# Mutating a minibinder against a PRORP domain-containing protein

The target is the pentacotripeptide-repeat region of a PRORP domain-containing protein from the NPAAA clade.

Target sequence: MGHVIWDEMHQKGCCPDENSYAVLIGGLIRQDRSGDACRYLEEMLEKGMKAPQLDYNKFASDISKTGNTFILEELARKMNFVGKFEESNILASWVVMMKKNAKRREPTKSASQFI

Starting binder sequence: SDEEKEAILKLAGDNKIITQIILKIQVNAALFLQKIYDKLKDNDKLKKIVKSLIDFAESVVIELMKKLN

This is the structural model for those sequences.
């Protein structure tokens, strides 16, 4: 066990890897810092790394509380583009719910005034 | 254990190589402890201890990643 860890350090000595980003992002989400987590997730995807296994529902829920649907839409699009369809669907479902709640507050249209 | 976290951060100092070594250790610890956490029953006292160790490792990772950026 110790020798395996030591060999990994020698092979990957200088740069944070996918596991480092996964632990970072997961920790930020658990600290209720999902905005910061979002920036690192985008950085990870830009570097061509695999999207980590996260609690994407908690992440999306936390972002939705800020009212910023644009961030979730952009992440869903990026996830879909790289083939992460399940994760994209989770994010997109939160966007749909946010837009549905906004529509319930829109004025009733008056276009149908005919008797 | 803010004192323990600060001691680890001071040990890393401004040395990028030492920082990356400590980062790798903490990342692997967090991943290993998460596997143990997932196998424990919710009412197990050990689960709370493992959770605290995960939180500590994640907190150190967050600070070390700041140093590398």
């Amino acid at each position: 066990m110790g020798h395996v860890i030591w060999d990994e350090m020698h092979q990957k000595g200088c740069c944070p890897d996918e596991n480092s980003y996964a632990v970072l992002i997961g920790g930020l989400i658990r600290q209720d810092r999902s905005g910061d987590a979002c920036r690192y997730l985008e950085e990870m995807l830009e570097k061509g790394m695999k999207a980590p296994q996260l609690d994407y529902n908690k992440f999306a829920s936390d972002i939705s509380k800020t009212g910023n649907t644009f961030i979730l839409e952009e992440l869903a699009r990026k996830m879909n583009f790289v083939g992460k369809f399940e994760e994209s669907n989770i994010l997109a479902s939160w966007v749909v719910m946010m837009k549905k709640n906004a529509k319930r507050r829109e004025p009733t249209k008056s276009a149908s005034q005919f008797i | 254990s803010d004192e323990e976290k600060e001691a680890i951060l001071k040990l890393a100092g401004d040395n990028k190589i030492i920082t990356q070594i400590i980062l790798k250790i903490q990342v692997n610890a967090a991943l290993f402890l998460q596997k143990i956490y997932d196998k424990l029953k919710d009412n197990d006292k050990l689960k709370k201890i493992v959770k605290s160790l995960i939180d500590f490792a994640e907190s150190v990772v967050i600070e070390l990643m700041k140093k590398l950026n």

All structures and outcomes described here are computed predictions, and none has been measured in an experiment.

Step 1. Adding Leu68Val to the binder should make binding no different from that of the starting design, our first reference. Leu68, near the end of the binder's third helix, only grazes the target's Pro16, whereas the shorter valine rests against it. Both side chains are hydrophobic, and the closer contact brings no clear benefit, so the reference keeps leucine.

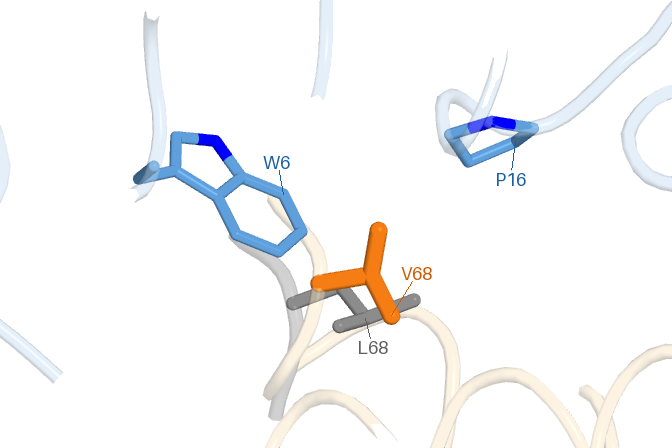
Leu68Val beside the target's Trp6 and Pro16, with the old binder laid onto the new pose, the old side chain in gray, the new one in orange and target residues in blue. Only one of the repeated predictions is pictured each time, with dashes for its possible hydrogen bonds; a bond that most other predictions lack is treated as absent in the text.

Step 2. Val61His is likely to give a far poorer binder than the reference. Val61, in the third helix, lies against the target's Val23 and Leu24, and with histidine there the binder finds no reliable placement. A larger, polar ring probably suits this hydrophobic patch badly, though size and polarity cannot be separated here. Valine stays.

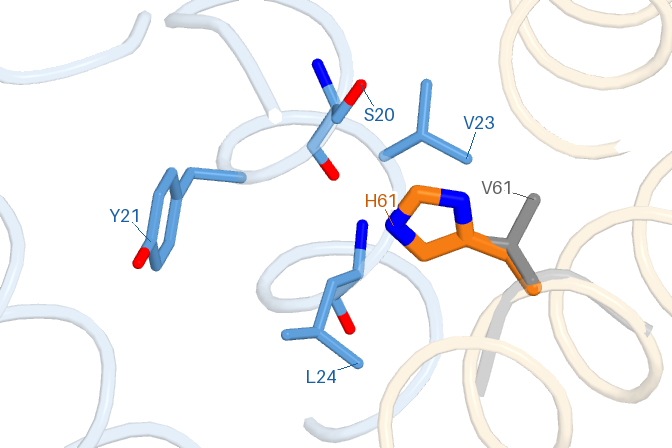
Val61His with the target's Ser20, Tyr21, Val23 and Leu24, the variant laid onto the earlier design's pose.

Step 3. In the Val27Pro variant, binding is predicted to be much weaker than in the reference. Val27, in the binder's second helix, nestles against the target's Asn19, Ser20 and Val23, while the proline variant has no dependable docking position. Proline changes the side chain's shape and lacks the backbone hydrogen that helps hold a helix together, so either the fit or the helix may suffer. The mutation is dropped.

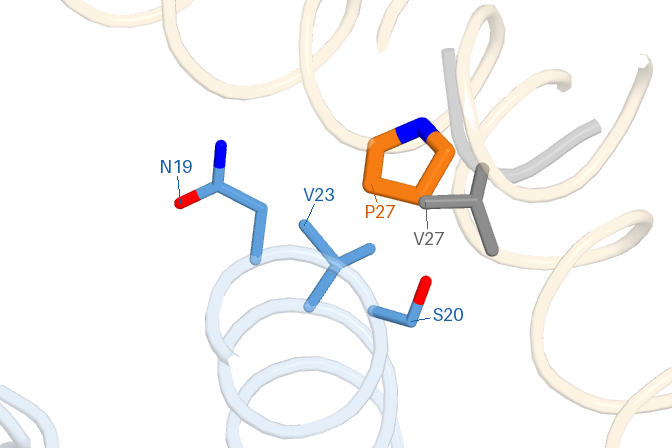
Val27Pro with the target's Asn19, Ser20 and Val23.

Step 4. Introducing Val27Ile into the binder sharply lowers its predicted affinity. Isoleucine keeps valine's branching and hydrophobic character and adds just one carbon, yet the fit against the target's Asn19, Ser20 and Val23 gives way to an uncertain pose. The likely lesson is that this spot has very little spare room, so even a conservative substitution can be costly. Val27 is retained.

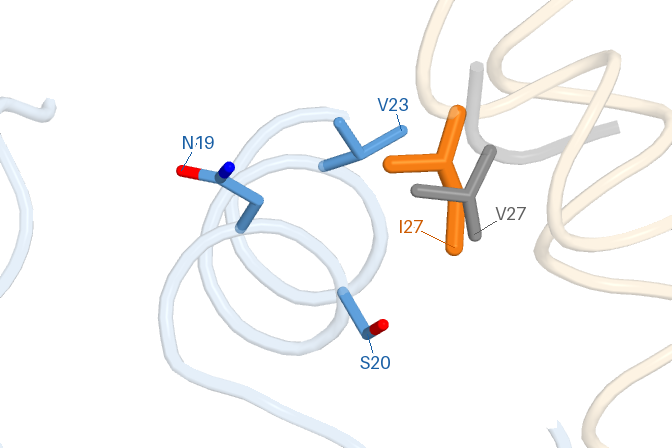
Val27Ile with the target's Asn19, Ser20 and Val23.

Step 5. With Glu58Asp, binding should be weaker. Glu58, in the binder's third helix, lies over the target's Gly27 and forms a salt bridge, a pairing of opposite charges, with its Arg30. Aspartate keeps both interactions, so the contacts alone do not explain the decline. Its shorter reach or its lower preference for helices might contribute. The reference keeps glutamate.

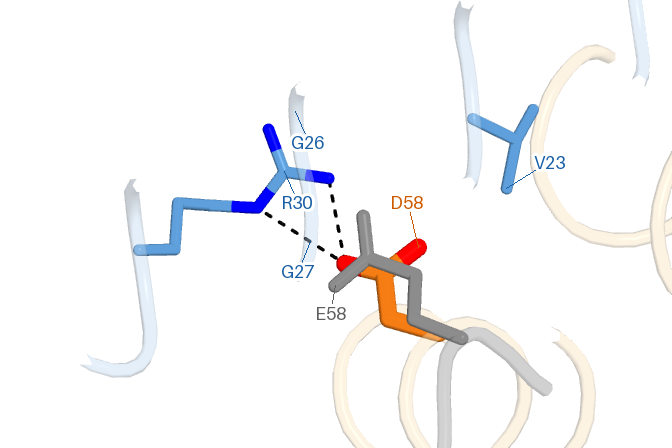
Glu58Asp with the target's Val23, Gly26, Gly27 and Arg30.

Step 6. Lys66Pro likely makes a better binder than the reference. Lys66, late in the third helix, holds a positive charge near the target's similarly charged Arg33. Proline is neutral and only brushes the target's Tyr40, while the binder's neighboring Met65 gains a contact with the target's Ser20. Relief of charge repulsion is a plausible cause, perhaps helped by a small adjustment of the helix end, where proline is usually less disruptive than in the middle. This variant becomes the reference.

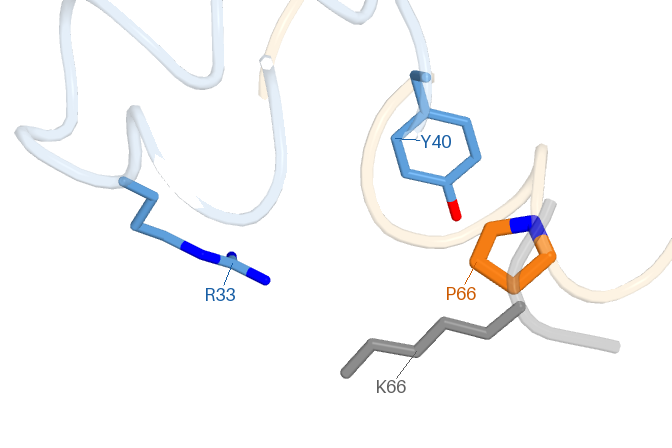
Lys66Pro with the target's Arg33 and Tyr40.

Step 7. In the Asp14Gly variant, binding is expected to be about as strong as in the reference. Position 14 lies in a binder loop, and neither aspartate nor glycine makes lasting contact with the target. Losing a charge and gaining backbone flexibility seem to matter little there, and the mutation is not carried forward.

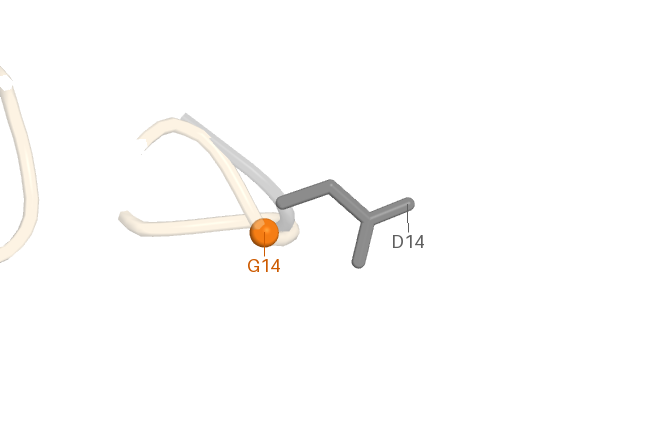
Asp14Gly, with no target residue near enough to be drawn.

Step 8. Introducing Glu4Pro into the binder raises its predicted affinity. Position 4 is near the start of the first helix and has no persistent target contact before or after, so the contacts offer no explanation. Proline often fits well in a helix's first turn, and it also removes a negative charge here, but any such indirect effect is conjecture. The reference now carries both Glu4Pro and Lys66Pro.

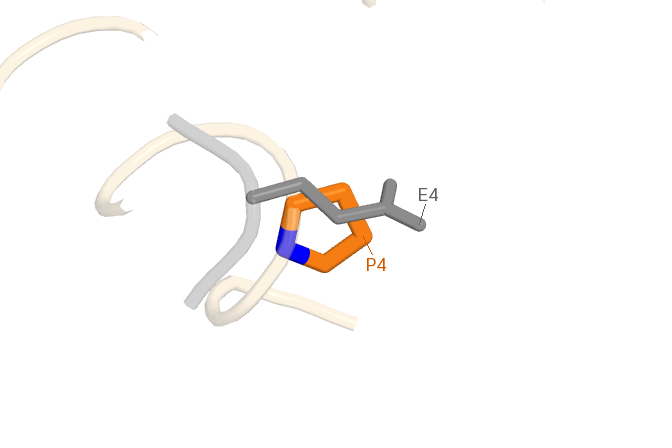
Glu4Pro, with no target residue near enough to be drawn.

Step 9. Adding Glu58Lys to the binder should make binding much weaker. Lysine still lies against the target's Gly27, but the salt bridge to its Arg30 disappears and the binder shifts position. Reversing the charge replaces an attraction to that arginine with a likely repulsion, which may be what displaces the binder. Glu58 remains.

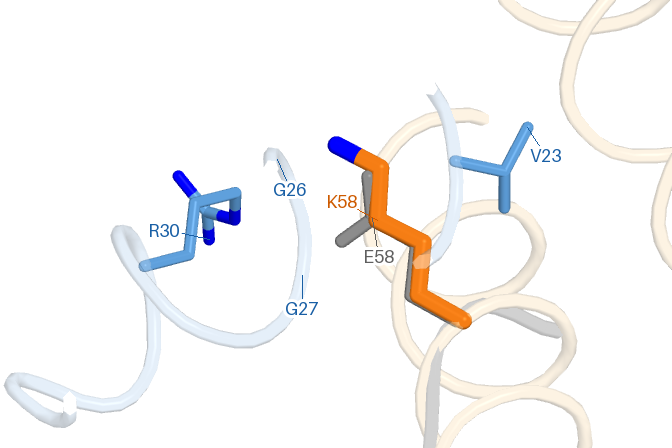
Glu58Lys with the target's Val23, Gly26, Gly27 and Arg30.

Step 10. The Leu23Met variant is likely on par with the reference. In the second helix, leucine and the more flexible methionine each make only glancing contact with the target's Ser20. The binder's Met65 also picks up a contact with the target's Tyr40, without an evident gain. This marginal position appears to accept either hydrophobic side chain, and leucine is kept.

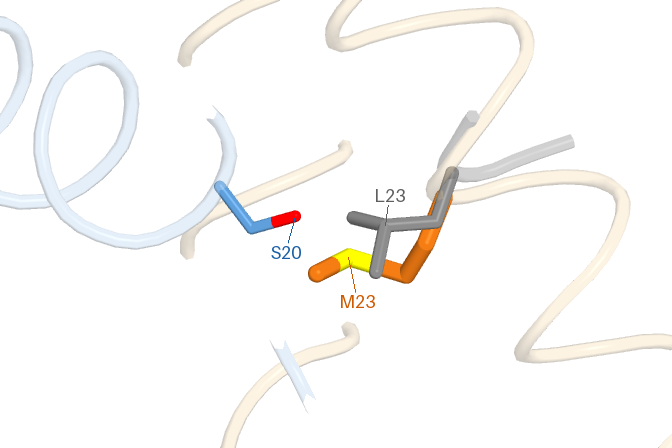
Leu23Met beside the target's Ser20.

Step 11. In the Phe32Gly variant, predicted binding is about as strong as in the reference. Phe32 belongs to the second helix but does not consistently touch the target, and neither does glycine, which probably explains why so large a ring can be removed. Glycine generally destabilizes helices, so this outcome is no assurance about the binder's own stability. The reference is unchanged.

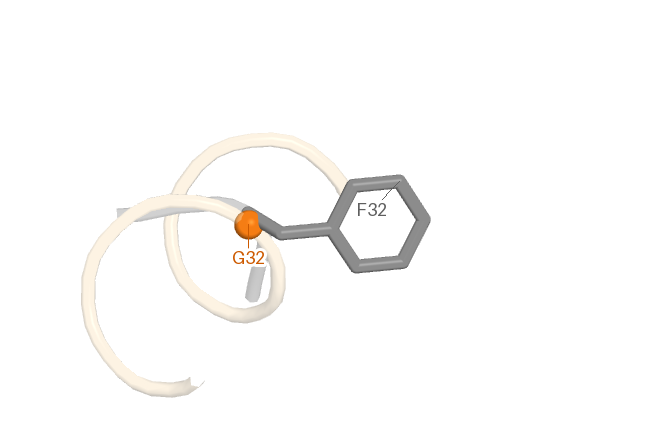
Phe32Gly, with no target residue near enough to be drawn.

Step 12. Introducing Glu58Ser into the binder leaves its predicted affinity about the same. Serine gives up glutamate's packing on the target's Gly27 and replaces the salt bridge to Arg30 with a hydrogen bond. Meanwhile the binder's Asp55, one helical turn away, forms its own salt bridge with that arginine. This may compensate for the loss, suggesting that Arg30's acidic partner need not be at position 58. Since Glu58Asp keeps the charge and fares worse, charge alone cannot account for this position. Glutamate stays in the reference.

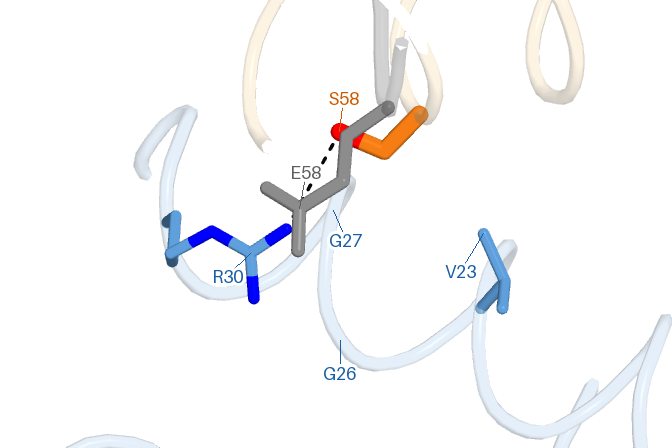
Glu58Ser with the target's Val23, Gly26, Gly27 and Arg30.

Step 13. Adding Ser59Thr to the binder should make little difference to binding. Ser59, in the third helix, scarcely reaches the target's Gln31, whereas threonine forms a hydrogen bond with it. At the same time, the binder's Ile62 loses its packing against that glutamine. The gain and the loss may cancel, which is why it pays to look at a mutation's neighbors. Serine is retained.

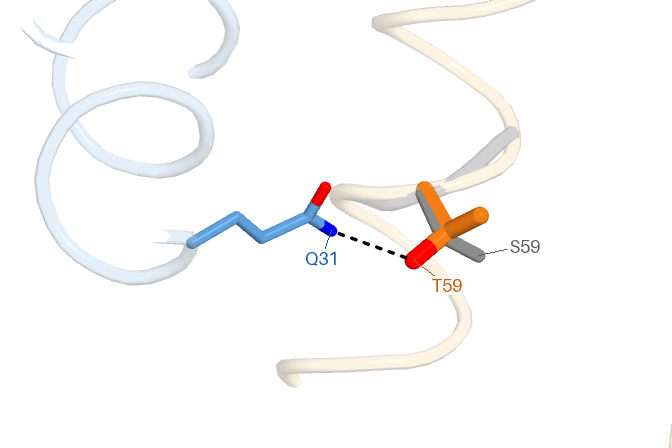
Ser59Thr beside the target's Gln31.

Step 14. Lys24Arg likely gives a binder comparable to the reference. Lys24, in the second helix, pairs with the target's Asp17 in the starting design, but in the current reference it forms a salt bridge with Glu8 and sits near the positive Lys12. Arginine loses that bridge and only skims Lys12. With attraction and repulsion side by side, the lysine may contribute little overall. The mutation is not adopted.

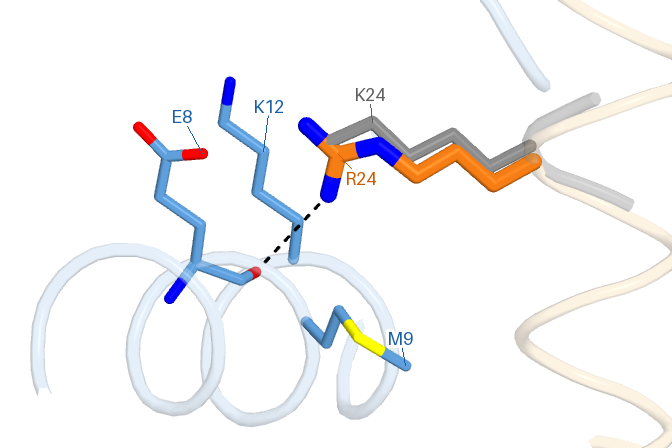
Lys24Arg with the target's Glu8, Met9 and Lys12.

Step 15. In the Ala30Val variant, binding is modelled as roughly equal to that of the reference. Alanine and valine both pack from the second helix onto the target's Val23. There seems to be room for a somewhat larger hydrophobic group here, but it reaches no new partner. The reference keeps Ala30.

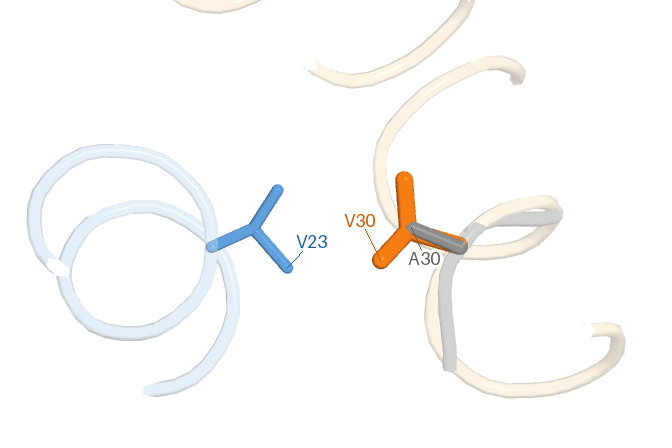
Ala30Val beside the target's Val23.

Step 16. Introducing Val27Leu into the binder greatly lowers its predicted affinity. Where valine fits against the target's Asn19, Ser20 and Val23, leucine leaves the binder without a trustworthy pose. Leucine is hydrophobic and favors helices, so neither property seems sufficient. Taken with the proline and isoleucine variants, this points to a need for valine's particular size and shape, and valine stays.

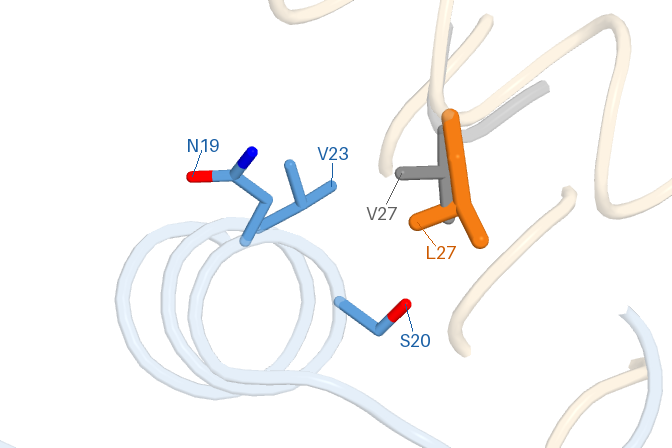
Val27Leu with the target's Asn19, Ser20 and Val23.

The best design overall is the reference established in step 8, which differs from the start by Glu4Pro and Lys66Pro. It is predicted to bind far better than the starting design, and its interface is modelled with confidence.

Final binder sequence: SDEPKEAILKLAGDNKIITQIILKIQVNAALFLQKIYDKLKDNDKLKKIVKSLIDFAESVVIELMPKLN

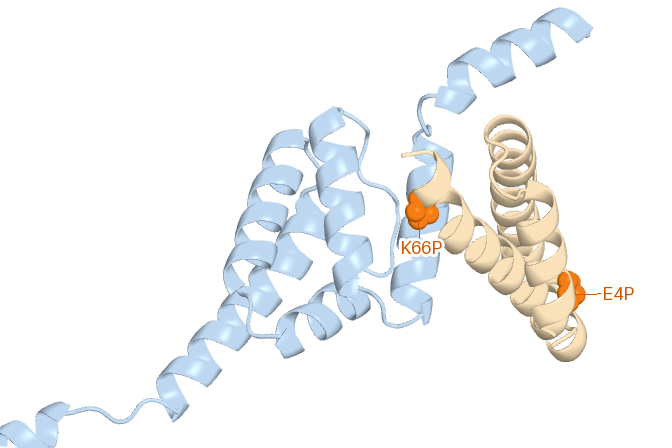
The whole final complex, with the target in pale blue, the binder in pale orange and the side chains that differ from the start as orange spheres.

For this target, the predictions favor a closely fitted, mostly hydrophobic face built from the binder's second and third helices. The binder's Val27, Ala30, Leu31 and Val61 gather around the target's Val23, while Val61, Ile62 and Met65 cover its Leu24. Ile62 also reaches the target's Gly27, Leu28 and Gln31, and Met65 its Pro16, Ser20 and Tyr21. Valine is preferred at position 27 over proline, isoleucine and leucine, and at position 61 over histidine, while position 30 accepts alanine or valine. The case for hydrophobic side chains at 31, 62 and 65 rests on their contacts alone, since they are never mutated.

Around this core, the predictions favor giving the target's Arg30 a suitable partner, either glutamate at binder position 58 or serine there with Asp55 supplying the charge. Aspartate at 58 does worse, and lysine much worse. Near the target's Arg33, neutral proline is preferred to lysine at binder position 66, and proline also helps at position 4 for reasons the contacts do not reveal. The substitutions tried at binder positions 14, 23, 24, 32, 59 and 68 change little. Above all, the predictions argue against added bulk at Val27, a large polar side chain at Val61, and positive charge at positions 58 and 66, which face the target's arginines.